User: An aspartate on one strand of a DUF4431 domain-containing protein from Steroidobacteraceae pairs its backbone with the CDR2 loop of a modelled nanobody. Here are the two chains.

Target: MLFSPALPAVALEYACLQYGPIDIAGTIVRHTYAGPPDYESVTKGDEPRTVWVLQLDERICVDANTRYPREVIQLEIELALTPEQFQRYRDLLGQRVRVSGELKHGGANYQKRLVIDPNDIEKTRLLP

Starting nanobody: EVQLVESGGGLVQAGGSLRLSCVASGITLKNNMLAWYRQPPGNERDWVATIGVTLTQWADSVKGRFTVSRDNAKNTLYLQMNSLEPEDTATYYCWDFNNRIWGQGTLVTVSS

The predicted pose of the binder on its target:
């Protein structure tokens, strides 16, 4: 069996962000979408569902790991807020914030492919 | 012409500290998203930490022990490594997400 040398530039994949702990800034925006029973239209009687997302200043990608797939070209990260956190952070809607938390992949329970479980959210004046 | 050059690696005893530097030439690091990776002997390249203008991340294995920072005036990315363990033995590489360029690496050996 012959050992084939890998070309340095071709053999190296470009790197992306990682799932896991992250500290990241962006703007909190609200999205509303149609929920049960049909997930089609609020005006046709489906329940409105609201999520908060962190809108980013730049596109990101996230490398796959053993649990989660690779994601590319994402501009929004969903905030996985408890009811208590929604109340605590109510005044931050529409504001630029810094979020510390756990970056994960969304599943059936989330609207966005990327999700943060926040540990803390603070208003910030930092621009990108 | 365009390159990232790591330095500061060496032999250190467990519990010790090192600071790695990654100096860029031919490009500027300001406003770029930058990372440190490491490749243990005989293994794949593993992510260590990332720093951008708006974000930071770190691997669980280095949380609380390593700190990533940069000095834009010196066009340099840093990795401060404290409480080093033998499992931290690796060649450490810097990465620039915006220019998609790797450094050549610096070897860190942590002895028990």
């Amino acid at each position: 069996m012959l050992f084939s040398p890998a070309l340095p530039a071709v053999a190296l994949e470009y790197a992306c962000l990682q799932y896991g702990p992250i500290d990241i800034a962006g703007t909190i925006v609200r999205h509303t979408y149609a929920g049960p029973p049909d997930y089609e239209s609020v005006t046709k009687g489906d329940e409105p569902r609201t999520v908060w997302v962190l809108q980013l200043d730049e596109r990101i990608c996230v490398d796959a790991n053993t649990r989660y797939p690779r994601e590319v070209i994402q501009l929004e990260i969903e905030l996985a807020l408890t009811p208590e956190q929604f109340q605590r952070y109510r005044d931050l809607l529409g504001q630029r914030v810094r979020v510390s938390g756990e970056l994960k992949h969304g599943g059936a329970n989330y609207q966005k492919r990327l999700v943060i479980d926040p540990n803390d959210i603070e208003k910030t004046r930092l621009l990108p | 012409e365009v390159q990232l050059v790591e330095s500061g690696g060496g032999l250190v005893q467990a519990g010790g500290s090192l600071r790695l530097s990654c100096v860029a030439s031919g490009i500027t690091l300001k406003n770029n998203m930058l990372a440190w990776y490491r490749q243990p002997p005989g293994n794949e390249r593993d992510w260590v930490a990332t720093i951008g203008v708006t974000l930071t991340q770190w691997a669980d294995s280095v949380k609380g022990r390593f700190t990533v920072s940069r000095d834009n005036a010196k066009n340099t990315l840093y990795l401060q490594m404290n409480s080093l363990e033998p499992e931290d033995t690796a060649t450490y590489y810097c990465w620039d997400f915006n220019n998609r360029i790797w450094g050549q690496g610096t070897l860190v050996t942590v002895s028990s």

What does the site look like?

Reply: All structures and binding effects here are computed, and none is measured in a laboratory. Numbering is sequential along each chain, with no antibody scheme. The aspartate is the target's Asp23, in a strand running from Pro21 to Ala25. The nanobody's CDR2 lies along that strand, while its CDR3 and framework meet the target loop from Tyr14 to Gln18.

User: Binder Thr56 makes that backbone hydrogen bond to target Asp23, and binder Phe97 rests on target Ala15 and Cys16. Does Thr56→Pro/Phe97→Trp make the binder less effective?

Reply: Yes, it is predicted to be less effective, and no reliable pose emerges. Proline lacks the amide hydrogen used in strand pairing, and tryptophan may crowd the loop, so either could be responsible.

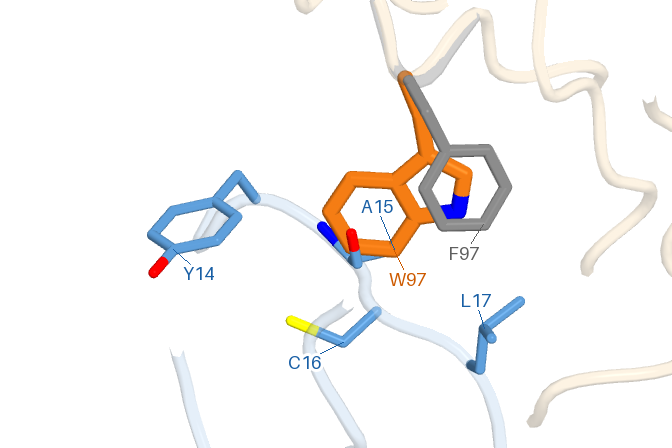
Phe97→Trp overlaid on the earlier pose near target Ala15 and Cys16, with the old side chain gray, the new one orange and target residues blue. These views use one predicted model apiece and draw its polar contacts as dashes; the text goes by what most predictions agree on, which may be fewer bonds.

User: Binder Gln57 touches target Leu17, Gln18 and Ile22 and bonds to the Gln18 backbone, while binder Asn32 has no stable contact. How does Asn32→Gln/Thr56→Ile/Gln57→Asn/Phe97→Gln alter the interaction?

Reply: The predicted interaction is diminished. The variant has no dependable placement, so the contacts cannot say which swap matters.

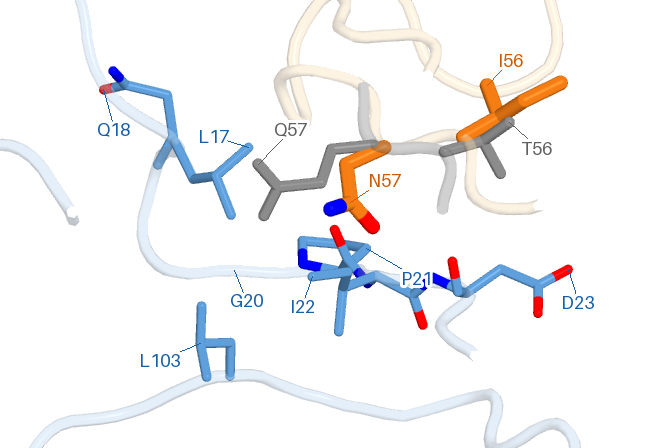
Gln57→Asn and Thr56→Ile overlaid on the earlier pose near target Leu17, Gln18 and Asp23.

User: What would you anticipate from Thr56→Gly/Phe97→Met, at the positions facing target Asp23 and Ala15?

Reply: A predicted decline, with the pose uncertain. Glycine may make the pairing strand too flexible, though methionine's part is unknown. The starting nanobody remains the working design.

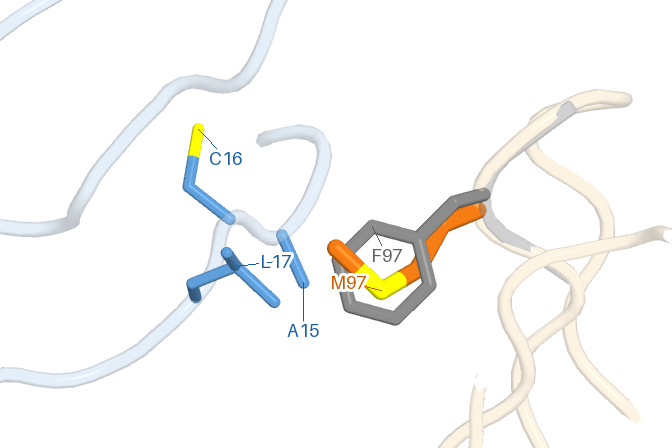
Phe97→Met overlaid on the earlier pose beside target Ala15, Cys16 and Leu17.

User: Binder Val53 touches target Pro128, Leu55 sits against target Leu17 and Ile24, and Arg100 leans on target Tyr14. Is Val53→Leu/Leu55→Val/Thr56→Arg/Arg100→Gln an improvement?

Reply: Yes, a predicted improvement, and it becomes the working design. In a shifted pose, Leu53 meets target Glu58 and bonds to it through its backbone, Val55 adds target Ile22, and Gln100 hydrogen-bonds to target Tyr14. Arg56 keeps the backbone pairing, although it lies near the like charge of target Arg98. The wider contact probably helps, but no single swap can take the credit.

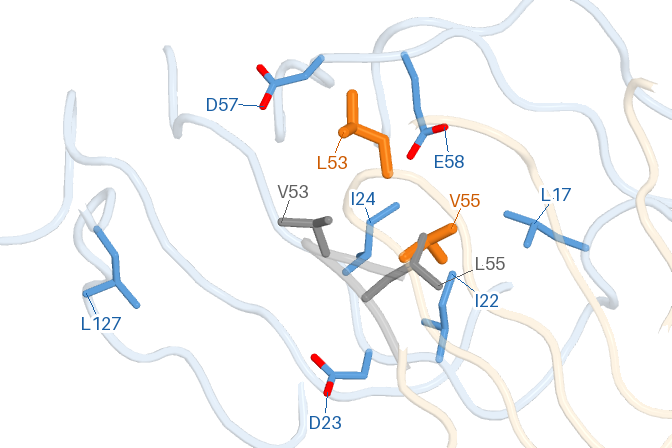
Leu55→Val and Val53→Leu with target Leu17, Ile22, Ile24 and Glu58.

User: Binder Phe97 now touches target Ala15, Cys16 and Cys61. Does Phe97→Asn make the binder less effective?

Reply: No, it is modelled as more effective and is carried forward. Asn97 stays against target Ala15 and hydrogen-bonds to its backbone. The pose adjusts, and binder Gln100 reaches the backbone of target Glu13. A small amide seems to suit this loop's available backbone better than a ring does.

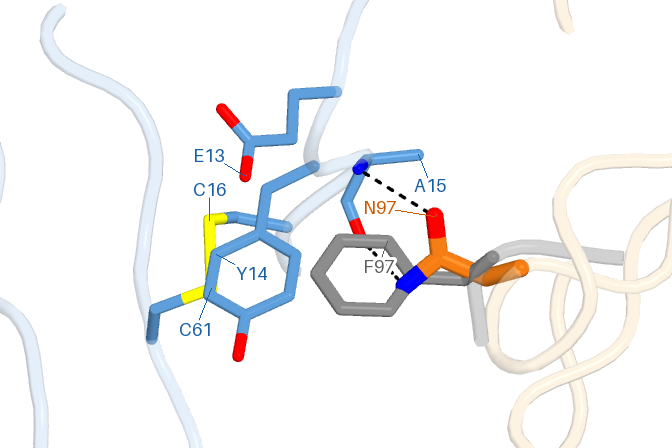
Phe97→Asn beside target Glu13, Ala15, Cys16 and Cys61.

User: Binder Gln57 lies against target Leu17, Gln18 and Ile22 and bonds to the backbones of target Gln18 and Pro21. What does Gln57→Val do to the interaction?

Reply: It is greatly diminished in the prediction, with no credible pose. Valine's side chain cannot form hydrogen bonds, which probably leaves those backbone groups without a partner.

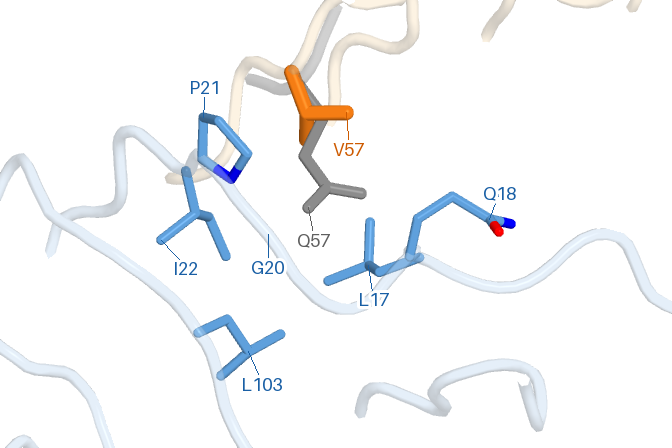
Gln57→Val overlaid on the earlier pose near target Gln18, Pro21 and Ile22.

User: Binder Leu53 meets target Glu58, and Val55 covers target Leu17, Ile22 and Ile24. What would you expect from Leu53→Ile/Val55→Pro?

Reply: A steep predicted decline, and the complex is not reliably placed. Proline could distort the pairing strand, but the isoleucine is not tested separately.

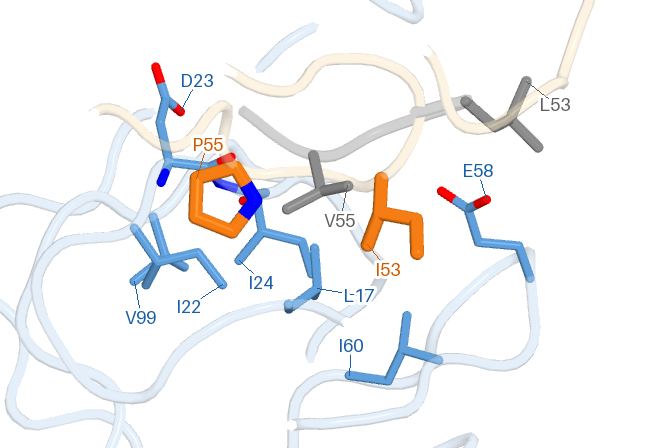
Leu53→Ile and Val55→Pro overlaid on the earlier pose near target Ile22, Ile24 and Glu58.

User: Next to Val55 on that hydrophobic patch, binder Arg56 now has both backbone pairing and a salt bridge with target Asp23. Does Val55→Ile/Arg56→Trp improve binding?

Reply: Yes, computed binding improves, making this the working design. Ile55 keeps the patch and extends to target Glu58. Trp56 gives up the salt bridge but keeps the pairing and spreads over target Asp23, Arg98 and Leu126. As the pose shifts, binder Thr54 bonds to target Asp57. More buried surface may explain the gain, from either swap or both.

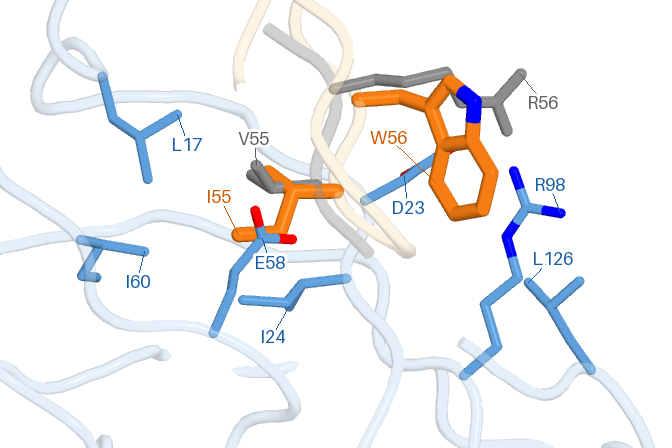
Val55→Ile and Arg56→Trp with target Ile24, Asp23, Arg98 and Leu126.

User: Binder Leu53 touches target Glu58 and Pro128, and Gln57 still spans target Leu17, Gln18, Pro21 and Ile22. Does Leu53→Val/Gln57→Asn make the binder less effective?

Reply: Yes, far less effective by prediction. Val53 retains only target Pro128. Asn57 keeps both hydrogen bonds but loses target Ile22, and binder Thr54 loses its bond to target Asp57. Binder Trp58 gains backbone pairing with target Pro21, apparently too little to compensate.

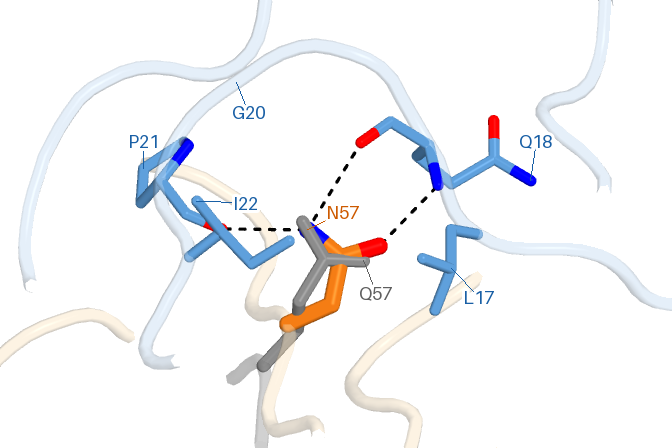
Gln57→Asn with target Leu17, Gln18, Pro21 and Ile22.

User: Binder Thr54 pairs with target Ala25 and bonds to target Asp57 and Glu58. Leu53 touches that glutamate, Ile55 covers the hydrophobic patch, and Asn97 bonds to target Ala15. How does Leu53→Phe/Thr54→Ile/Ile55→Gly/Asn97→Ile change the interaction?

Reply: The modelled interaction is much diminished, without a trustworthy pose. Two hydrogen-bonding side chains and the patch's cover disappear together, and any of these losses could matter.

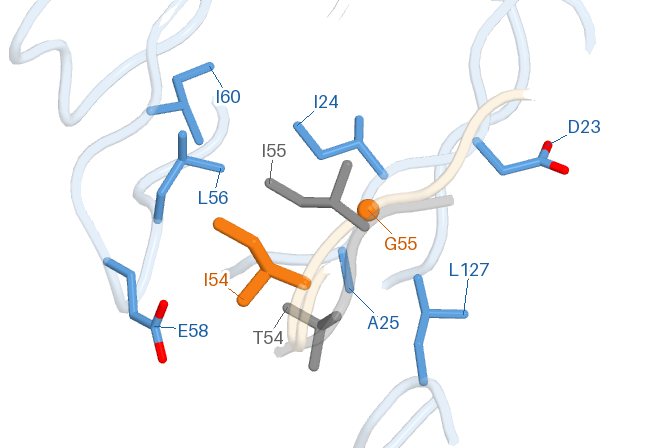
Thr54→Ile and Ile55→Gly near target Ile24, Ala25 and Glu58.

User: What would you anticipate from Gln57→Asn alone, where the glutamine touches target Ile22 and bonds to target Gln18 and Pro21?

Reply: A predicted decline. The bonds survive, but the shorter side chain misses target Ile22. Binder Trp58 picks up that residue and pairs with target Pro21, while binder Leu53 stops packing against target Glu58. Contact seems to be traded between the ends of CDR2, unfavorably in this setting. The drop is smaller than with Leu53→Val included, suggesting that valine adds a cost there.

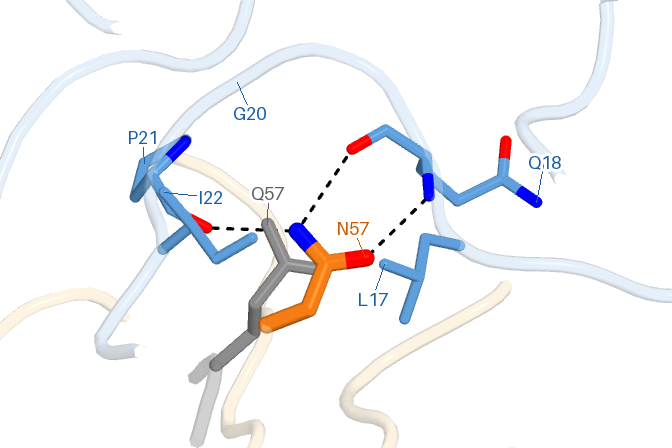
Gln57→Asn beside target Gln18, Gly20, Pro21 and Ile22.

User: Binder Thr50 only grazes target Leu17, and Leu53 contacts target Glu58 and Pro128. Is Thr50→Asp/Leu53→Arg an improvement?

Reply: No, a large predicted regression, with no settled pose. Arginine might seem a match for the acidic loop, but aspartate beside a leucine could be costly to bury. Their effects cannot be separated.

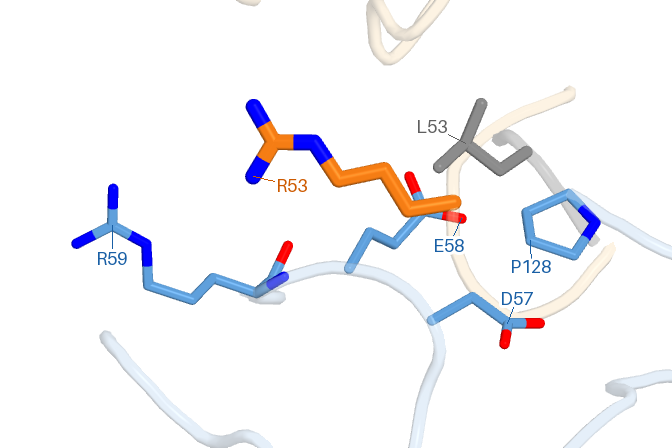
Leu53→Arg overlaid on the earlier pose near target Asp57, Glu58, Arg59 and Pro128.

User: Binder Trp56 covers target Asp23, Arg98 and Leu126, and Gln57 keeps its contacts from target Leu17 to Ile22. Does Trp56→Arg/Gln57→Asn make the binder less effective?

Reply: No, it is predicted to be more effective and becomes the working design. Arg56 restores the salt bridge to target Asp23, despite target Arg98 nearby. Asn57 keeps both hydrogen bonds and touches target Leu17. The pose shifts, binder Trp58 pairs with target Pro21 and packs against it and Ile22, and binder Leu53 loses its firm contacts. Since asparagine scores against the design when tryptophan is its neighbor, its value appears to depend on position 56.

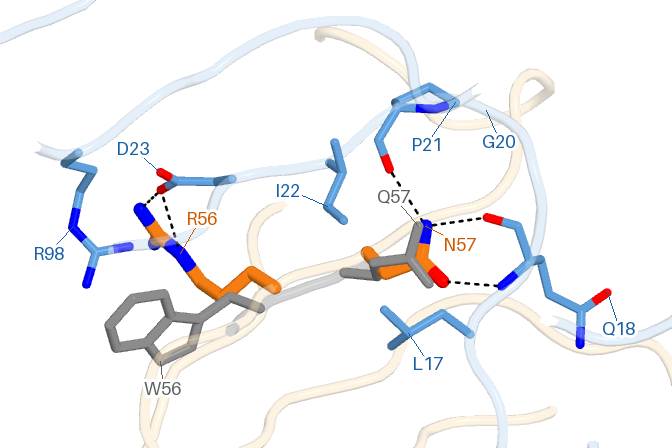
Gln57→Asn and Trp56→Arg with target Gln18, Pro21, Asp23 and Arg98.

User: Binder Arg56 pairs with target Asp23, packs against it and forms the salt bridge. How does Arg56→Asn alter the interaction?

Reply: The computed interaction is sharply diminished. Only the backbone bond remains. This single swap suggests that arginine's reach and charge outweigh any repulsion from target Arg98.

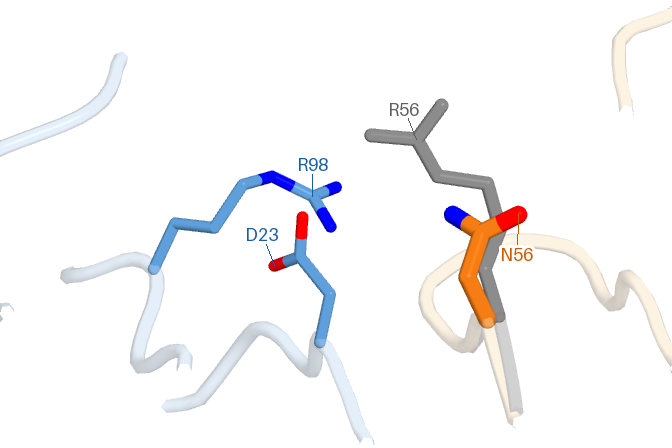
Arg56→Asn beside target Asp23 and Arg98.

User: Binder Leu53 now just brushes target Glu58, and Ala59 has no lasting contact. Arg56 holds target Asp23, and Asn57 bonds to target Gln18 and Pro21. What would you expect from Leu53→Gly/Arg56→Tyr/Asn57→Asp/Ala59→Leu?

Reply: A large predicted decline, with no convincing pose. The salt bridge is forfeited, and aspartate cannot donate hydrogen bonds as the amide does. Both are plausible causes among the four swaps.

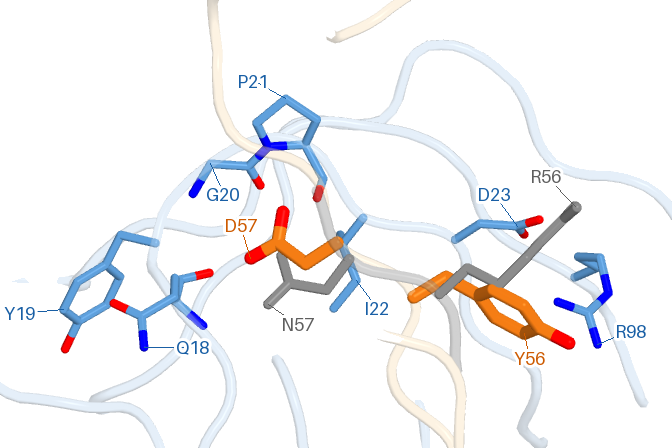
Arg56→Tyr and Asn57→Asp overlaid on the earlier pose near target Gln18, Pro21, Asp23 and Arg98.

User: Binder Ile55 touches target Leu17, Ile22, Ile24 and Glu58, beside the Arg56 salt bridge. Does Ile55→Leu/Arg56→Thr improve binding?

Reply: No, predicted binding is far worse and the pose is unreliable. Both residues occur in the starting nanobody, so context evidently matters. Losing arginine could be enough, as the previous single swap suggests.

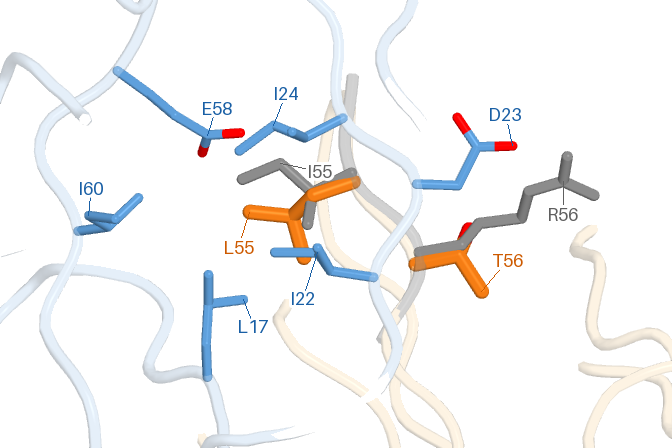
Ile55→Leu and Arg56→Thr near target Ile22, Asp23 and Ile24.

User: At those same positions, over the hydrophobic patch and target Asp23, does Ile55→Asp/Arg56→Val make the binder less effective?

Reply: Yes, it is expected to be much less effective, and no clear pose forms. It would put a negative charge against hydrophobic residues and target Glu58 while also removing the salt bridge.

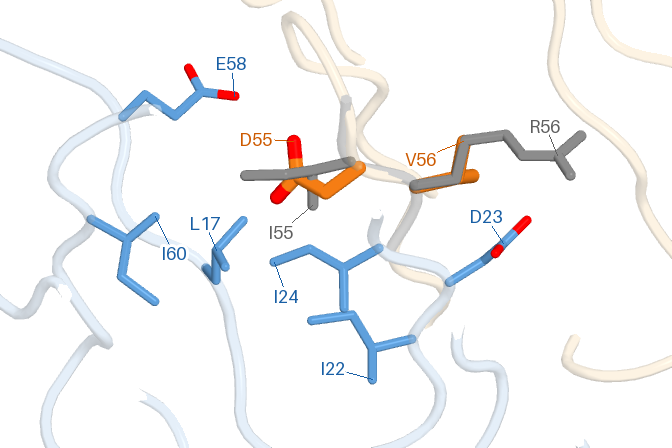
Ile55→Asp and Arg56→Val overlaid on the earlier pose near target Asp23, Ile24 and Glu58.

User: Binder Thr54 pairs with target Ala25, rests against it and hydrogen-bonds to target Glu58. What does Thr54→Leu do to the interaction?

Reply: The predicted interaction is greatly diminished. Leu54 has no stable contact, the pose moves, and binder Asn97 comes away from target Ala15. Threonine's small size and hydroxyl probably secure this end of the strand.

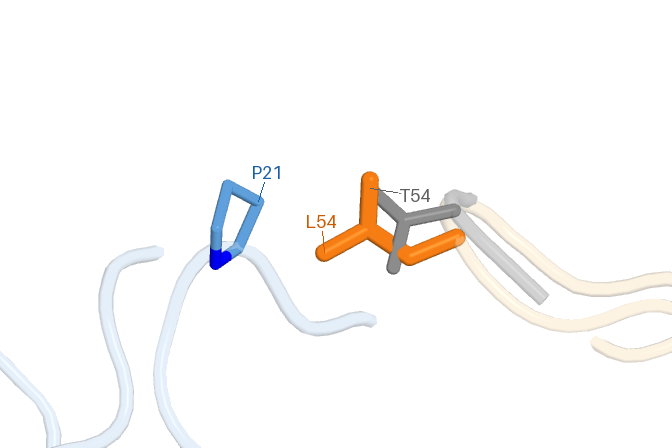
Thr54→Leu, with the old binder overlaid on the new pose and target Pro21 drawn.

User: Which design is best overall, and what does this target want?

Reply: The best is the working design reached with Trp56→Arg/Gln57→Asn. It has a confidently modelled interface and far better predicted binding than the start.

Final nanobody: EVQLVESGGGLVQAGGSLRLSCVASGITLKNNMLAWYRQPPGNERDWVATIGLTIRNWADSVKGRFTVSRDNAKNTLYLQMNSLEPEDTATYYCWDNNNQIWGQGTLVTVSS

It carries Val53→Leu/Leu55→Ile/Thr56→Arg/Gln57→Asn/Phe97→Asn/Arg100→Gln, although Leu53 and Gln100 make no firm contact in the final pose. Framework Lys63 forms a salt bridge with target Glu102.

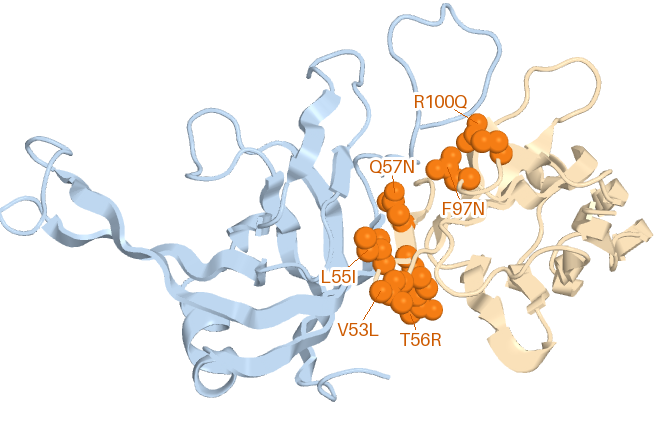
The final complex, with the target pale blue, the binder pale orange and side chains that differ from the start as orange spheres.

User: What do the predictions favor at each position?

Reply: They favor a CDR2 that pairs as a strand, with binder positions 54, 56 and 58 facing target Ala25, Asp23 and Pro21. Position 54 suits a small hydroxyl-bearing threonine near target Glu58, and 55 a branched hydrophobic side chain over target Leu17, Ile22 and Ile24. Position 56 suits a long side chain, with arginine preferred when 57 is asparagine. Position 57 needs an amide for the target's Gln18 and Pro21 backbones, its best length depending on its neighbor. Trp58 covers target Pro21 and Ile22, and a small amide at 97 suits the loop around target Ala15.

The predictions argue most directly against leucine at 54, asparagine at 56 and valine at 57. Proline or glycine within the pairing strand, and aspartate at 55 or 57, also look worth avoiding, though those appear only alongside other swaps.